Designing a minibinder against a DUF1990 family protein

The target is a DUF1990 family protein from Nocardia rhamnosiphila.

Target sequence: MSESPDGPAFTYSEIGATRGELPPGYQHLRVRRPLASGETEFRRLGSALMRYRIQRGLRILREAGTPVAEPGTAVTVRLGIGRFGLTAPCRVVYVLDEPDRIGFAYGTLPGHPVSGEELFTVEYDRATDVVYGVVTAFSRPATRQLRGGGPLTRPAQRAAAVLYLSVLRRTPRER

Starting binder sequence: NEEEKRRALLLLIILFIFANMFQGVQEVIVEDGDSSEEEKEEARKKIKELRKVKKKLVKLMKELEAQM

Predicted complex (target, then binder):
Amino acid sequence: MSESPDGPAFTYSEIGATRGELPPGYQHLRVRRPLASGETEFRRLGSALMRYRIQRGLRILREAGTPVAEPGTAVTVRLGIGRFGLTAPCRVVYVLDEPDRIGFAYGTLPGHPVSGEELFTVEYDRATDVVYGVVTAFSRPATRQLRGGGPLTRPAQRAAAVLYLSVLRRTPRER
Amino acid sequence: NEEEKRRALLLLIILFIFANMFQGVQEVIVEDGDSSEEEKEEARKKIKELRKVKKKLVKLMKELEAQM
Repeated sequence: MSESPDGPAFTYSEIGATRGELPPGYQHLRVRRPLASGETEFRRLGSALMRYRIQRGLRILREAGTPVAEPGTAVTVRLGIGRFGLTAPCRVVYVLDEPDRIGFAYGTLPGHPVSGEELFTVEYDRATDVVYGVVTAFSRPATRQLRGGGPLTRPAQRAAAVLYLSVLRRTPRER
Repeated sequence: NEEEKRRALLLLIILFIFANMFQGVQEVIVEDGDSSEEEKEEARKKIKELRKVKKKLVKLMKELEAQM
């Protein structure tokens, strides 16, 4: 059950489950890639992530309700083109602002072709000085037609996550 | 058959989505101050090719839709 004073309910019941053990009955995804080194880069990439760098750089962000991700922020993703396009409405479930971990998770709303939740994080390993980008998700198709693509859905989600992190890695520095 | 056509159309839409996202990656490379001129030029070439691919995918999607 989801409570939102200003919007529709999430299309899944395991709200916030990207924090821990991913729920059964969904396809699970975790992709982790080194992005940079150093705490300055951790802070820079974390800030970019919170400002939707991934969605902007992949040309899929239609609208975000706040300049920085907050619980309840509406994030509308646009996939495809014209009449072959899909609007994929999401809402931010929670954010992370921890000494070694920055990110946000959003979950799917009615109209989204998928039901589930996706967490984007930048994580800093102080022992190795490496900054990682991480995508953690659980999902399943929202409609019967999409379920017919089952064997290919996992590779497609993994490929998308790699592209997400490639965009984040190449966040421009202010000069 | 109609089910095969629907699945094919969905796959074409997915291919378009990925082509567009990959174009975004190339655009980021072009704007990245840390990219070499060689990397930027290669990315610009890829952007041109991806635009052509996206146009072909839309044409195929329209043709397939017309058969349904």

All structures and binding outcomes here are computed predictions, and none comes from an experiment.

What does K62Y, in the binder's second helix, do to the starting design?

Result: Predicted affinity increases. The lysine lies against target F84, while the tyrosine touches both F84 and its neighbor R83. The gain may come from the added contact or from removing a positive charge near the arginine. This design becomes the parent, the best so far and the base for further swaps.

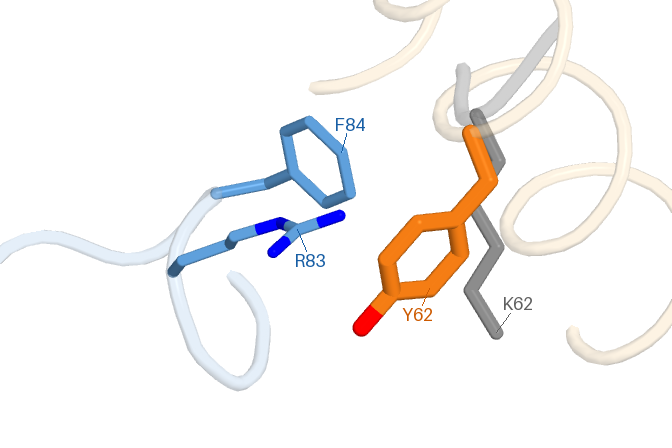
K62Y, with the old side chain in gray, the new one in orange, and target R83 and F84 in blue. Each close-up shows one of several predicted models, with close polar atoms joined by dashes; the text counts only contacts that most of the models share.

How does M21F, in the binder's first helix, compare with the parent?

Result: It scores below the parent and is dropped. The methionine nestles among target L58, I60 and L163. Phenylalanine gives up I60 and reaches A160 and Y164. Binder I17 gains target L86, but binder F18 loses target A159, A160 and L163, suggesting that the rigid ring displaces a neighbor that the flexible methionine accommodates.

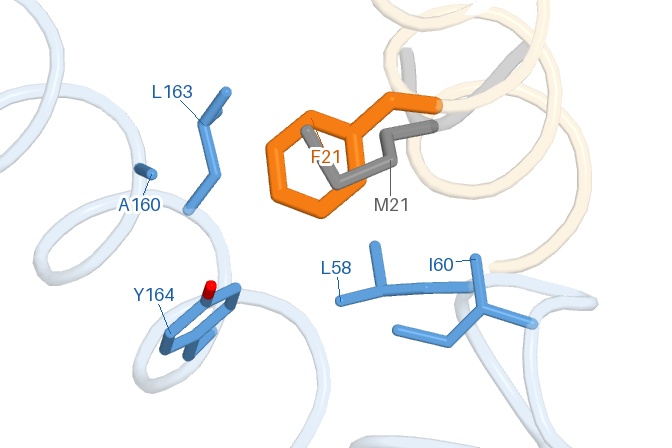
M21F with target L58, I60, A160, L163 and Y164.

What follows from I17M, a turn earlier in the same helix?

Result: Predicted binding is essentially unchanged, and the parent stays. Either side chain rests against target L79, so this contact appears to accept more than one hydrophobic shape.

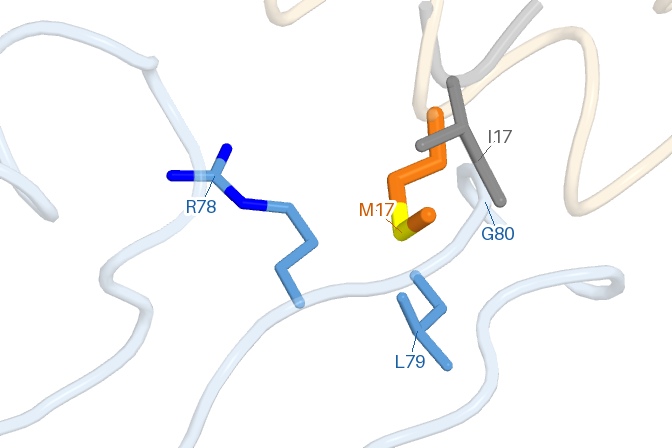
I17M beside target R78, L79 and G80.

How does I17V+E65Q, with a swap in each binder helix, fare?

Result: The design scores about level with the parent, and neither swap is kept. The smaller valine still reaches target L79. At binder position 65, glutamine replaces the salt bridge to target R83 with a hydrogen bond and stays against F84. Preserving these partners may be why little changes.

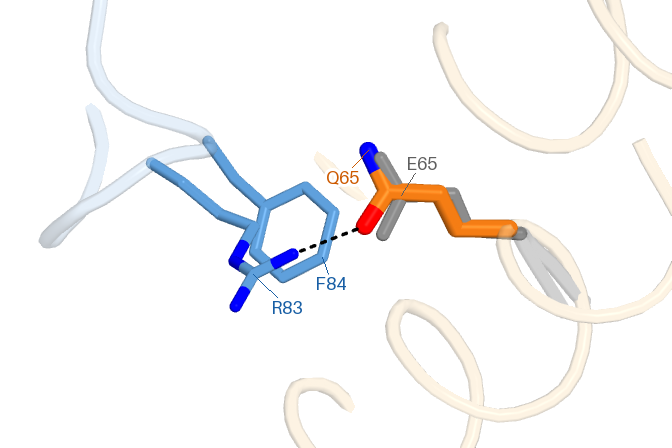
E65Q beside target R83 and F84.

What happens with I17Q+V25I, both in the first helix?

Result: This design is predicted to bind more weakly, so the parent stands. Glutamine keeps the contact with target L79 and adds a hydrogen bond to the G80 backbone. Isoleucine reaches target L58 and V167 as well as L163, which valine already touches, but binder F18 loses L163. A polar group at a hydrophobic contact or crowding around L163 could be responsible, and the pairing leaves this open.

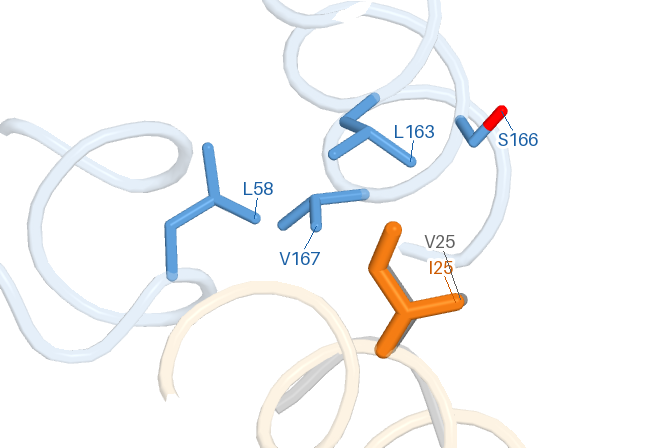
V25I among target L58, L163, S166 and V167.

What is the effect of M21Y in the first helix?

Result: The swap is predicted to impair binding and is set aside. Tyrosine touches target A160 in place of methionine's L58, I60 and L163. As with phenylalanine, binder I17 gains target L86 while binder F18 loses target A159, A160 and L163. The repeated pattern suggests that an aromatic ring here competes with F18 for room.

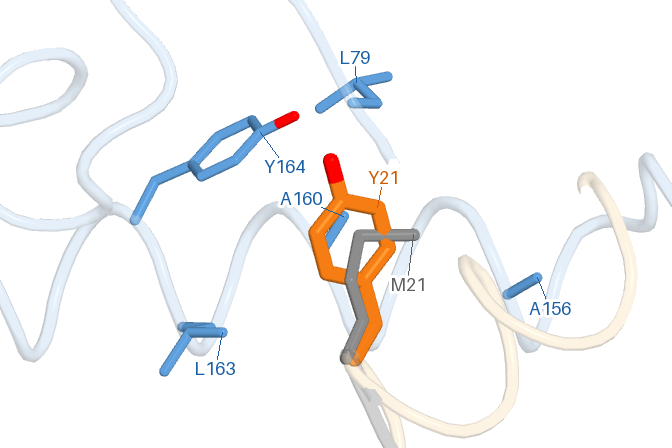
M21Y with target L79, A156, A160, L163 and Y164, the old binder overlaid on the new pose.

Where does Y62M+E65Y, in the second helix, stand against the parent?

Result: It scores far below the parent, which is retained. Methionine keeps target F84 but loses R83. The new tyrosine touches both and hydrogen bonds to R83, though the salt bridge is gone. Farther away, binder N20 loses its hold on target R59, and binder F18 loses target L163. Moving the bulky ring along the helix may shift the whole binder, but neither swap can be blamed alone.

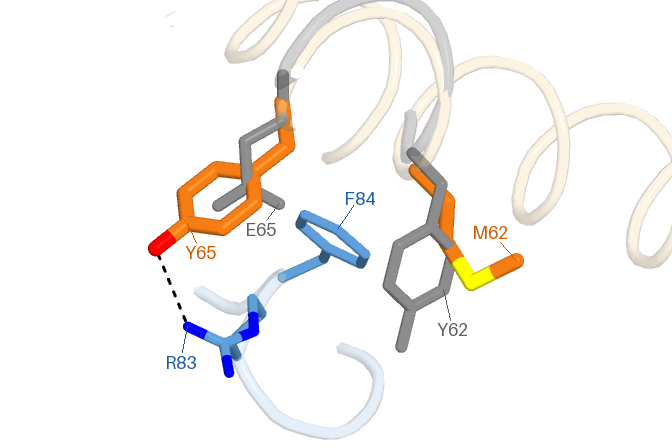
Y62M+E65Y with target R83 and F84, the old binder overlaid on the new pose.

What comes of D32N+E65D, in the binder's connecting loop and second helix respectively?

Result: The pair is predicted to improve binding, and both swaps enter the parent. Asparagine trades a salt bridge with target R170 for a hydrogen bond to that residue's backbone. Aspartate keeps the salt bridge to target R83 and the contact with F84, using a shorter side chain that may cost less to hold in place. Binder V25 loses target L163, and binder S35 loses its hydrogen bond to target R170. The contacts do not clearly explain the gain or show which swap supplies it.

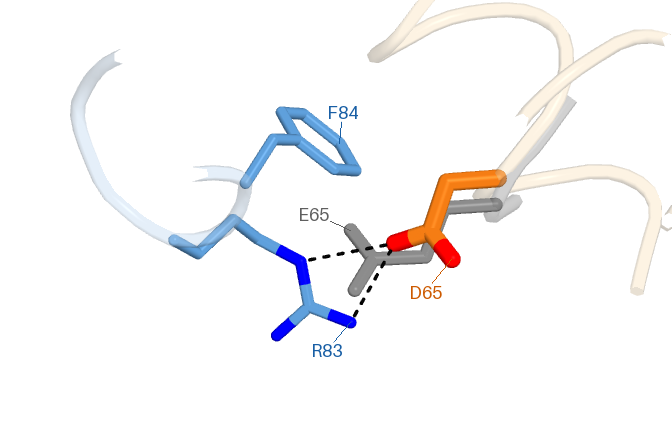
E65D next to target R83 and F84.

How does the binder respond to L9A+M21V in its first helix?

Result: Predicted affinity decreases sharply, and the design is discarded. In the parent, binder L9 leans on target F84, and binder M21 meets target L58, I60 and L163. The variant cannot be placed reliably on the target, so its contacts are unknown. Shortening both side chains plausibly weakens separate hydrophobic anchors at once, though their shares cannot be told apart.

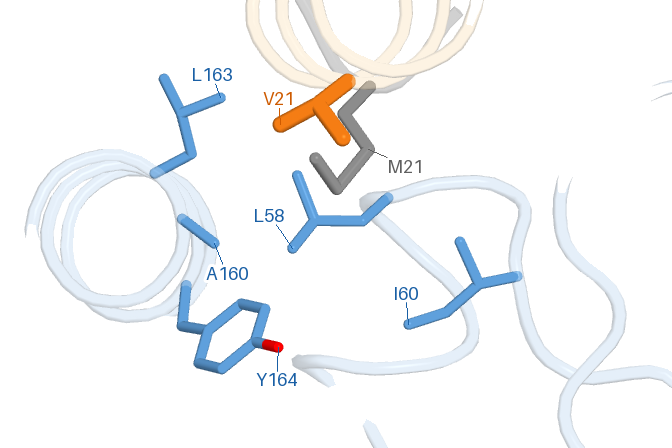
M21V with target L58, I60, A160, L163 and Y164, the variant overlaid on the parent's pose.

Does V53I, in the binder's second helix, change the prediction?

Result: The design scores about the same as the parent and is not adopted. Neither side chain makes lasting contact with the target, which probably explains the indifference. Binder V28 loses its contact with target R53 at no evident cost.

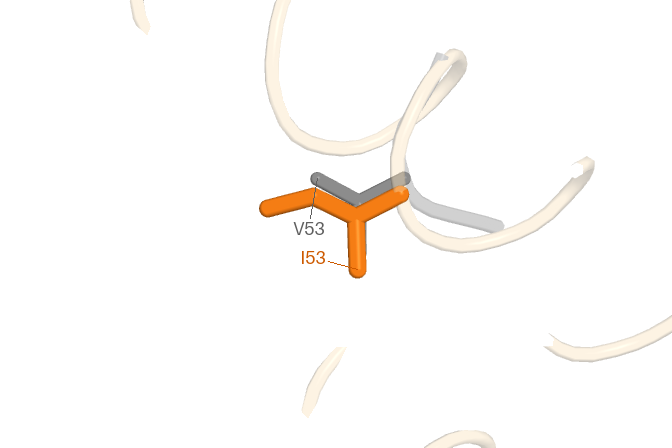
V53I, with no target residue near enough to be drawn.

What does I14D+D34E, in the first helix and the loop, do?

Result: Predicted affinity decreases, and the parent is unchanged. Aspartate, like isoleucine, sits against target G150, and glutamate preserves the loop's salt bridge to target R173. Binder V25 regains target L163, while binder Q23 loses target R59. One possible cost is stripping water from a charge at position 14 without giving it a partner, but that swap is not tested alone.

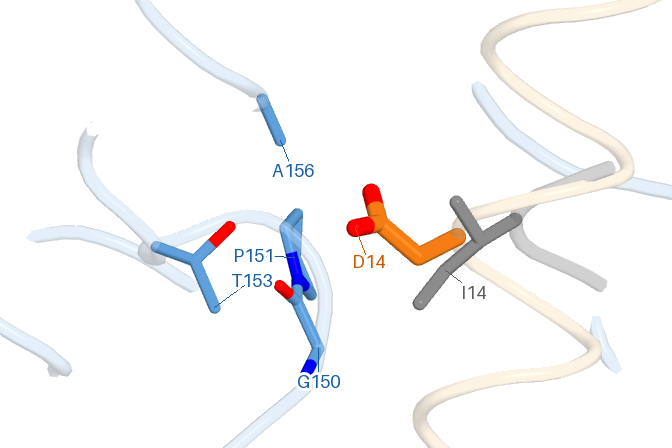
I14D near target G150, P151, T153 and A156.

How does N32E+Y62D, in the loop and the second helix, turn out?

Result: It is predicted to bind more weakly than the parent and is not kept. Glutamate only grazes target R170, losing asparagine's hydrogen bond to the backbone. Aspartate forms a salt bridge with target R83 but gives up tyrosine's packing against R83 and F84. Binder Q23 again loses target R59. The new salt bridge apparently does not repay the combined losses.

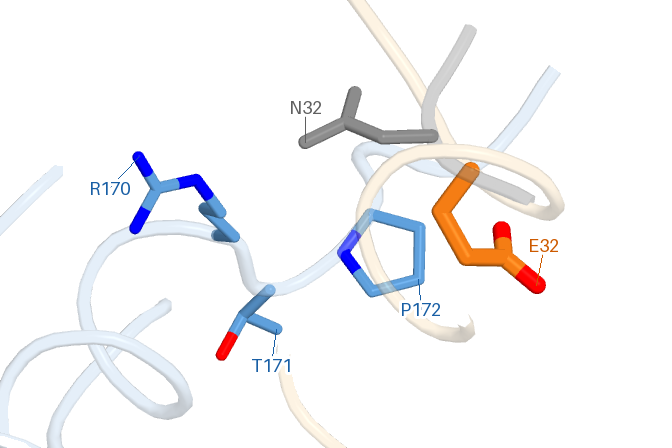
N32E alongside target R170, T171 and P172.

What is predicted for L10F in the first helix?

Result: Predicted affinity holds roughly steady, so leucine stays. It brushes target G149, G150 and P151, whereas phenylalanine settles against G148 and G149. This glycine-rich stretch may offer a larger ring little to grip. The contact between binder Q23 and target R59 disappears here too, so that loss alone seems to matter little.

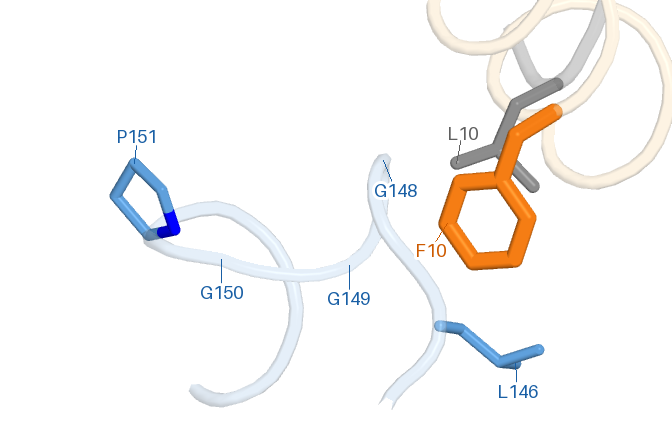
L10F with target L146, G148, G149, G150 and P151.

What about Y62E on its own, in the second helix?

Result: It scores on a par with the parent, which keeps its tyrosine. Glutamate still lies against target F84 but no longer touches R83, and binder Q23 loses target R59. An aromatic ring thus seems dispensable here, and the earlier gain from K62Y may owe more to removing lysine's positive charge.

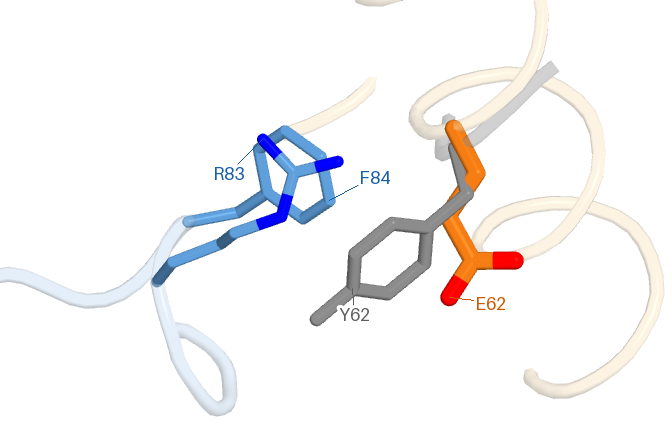
Y62E beside target R83 and F84.

How does N20H+Q26N, both in the first helix, compare?

Result: The design is predicted to bind more tightly and becomes the parent. Binder N20 touches and hydrogen bonds to target R59; histidine also lies against it, with a hydrogen bond to its backbone. Position 26 has no lasting target contact before or after. Binder E31 gains a salt bridge to R59, and binder K54 no longer holds its positive charge close to that arginine. Binder V25 and V28 gain target L163 and G57 respectively, while binder M21 loses target I60 and binder Q23 loses R59. Better charge matching around R59 is a plausible cause, though neither swap is isolated.

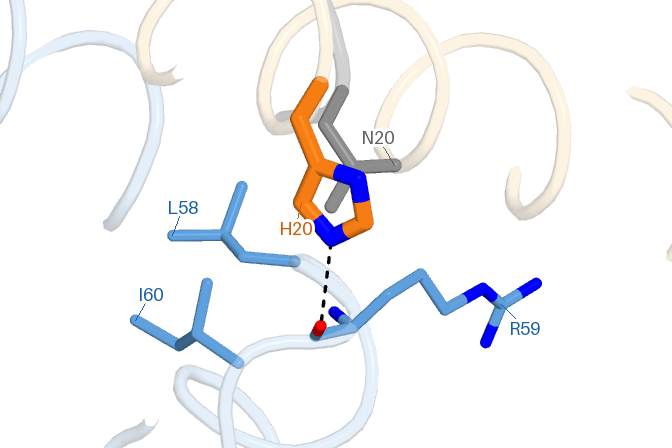
N20H with target L58, R59 and I60.

What happens when the first helix carries R6Y+H20F?

Result: The pair is predicted to impair binding severely and is rejected. No dependable bound arrangement emerges, so new contacts cannot be described. In the parent, binder R6 has no persistent target partner, while binder H20 bonds to the backbone of target R59. Phenylalanine's side chain cannot make that hydrogen bond, which makes it the likelier cause, although R6Y may contribute.

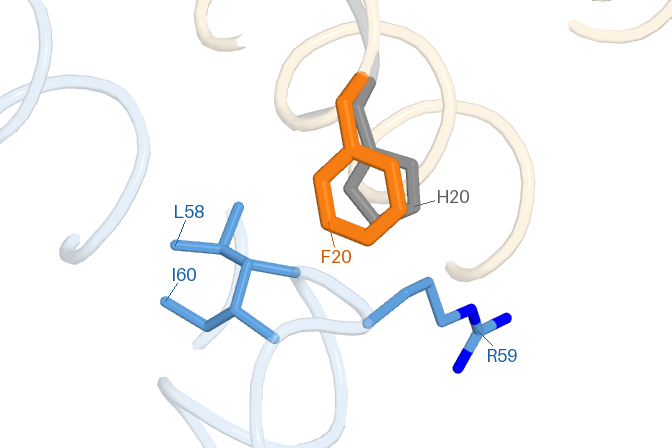
H20F with target L58, R59 and I60, the variant overlaid on the parent's pose.

The best design overall carries N20H+Q26N+D32N+K62Y+E65D. It scores far above the starting design, and its interface is predicted with confidence.

Final binder sequence: NEEEKRRALLLLIILFIFAHMFQGVNEVIVENGDSSEEEKEEARKKIKELRKVKKKLVKLMYELDAQM

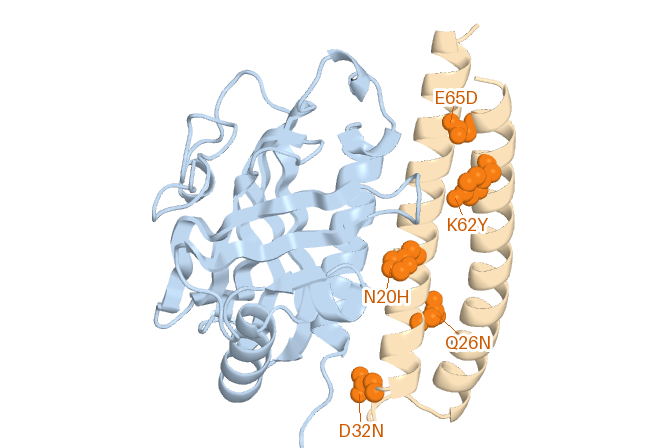
The final complex, with the target in pale blue, the binder in pale orange, and side chains that differ from the start as orange spheres.

Against this target, the predictions favor a hydrophobic face along the binder's first helix. Binder F18, M21 and V25 gather around target L163, with F18 also covering A156, A159 and A160, and M21 reaching L58. Flexible methionine is preferred over aromatic rings at position 21, while position 17, against target L79, tolerates isoleucine, methionine or valine. Binder I14 meets target G150 and P151, binder F16 meets target G80 and I81, and binder V28 and I29 rest on target R170. Binder L9, I13, M61 and Y62 surround target F84.

Near the target's arginines, the predictions favor hydrogen bonding and acidic side chains: binder H20, E27 and E31 at target R59, and binder D65 at target R83, with tyrosine or glutamate rather than lysine at position 62. Binder N32 arrives in a favorable pair, although its bond to target R170 is not among the final contacts. With the caution that the evidence comes from paired swaps, the predictions disfavor shrinking binder L9 and M21, making position 14 or 17 polar, placing tyrosine at 65, and putting a side chain that cannot hydrogen bond at 20.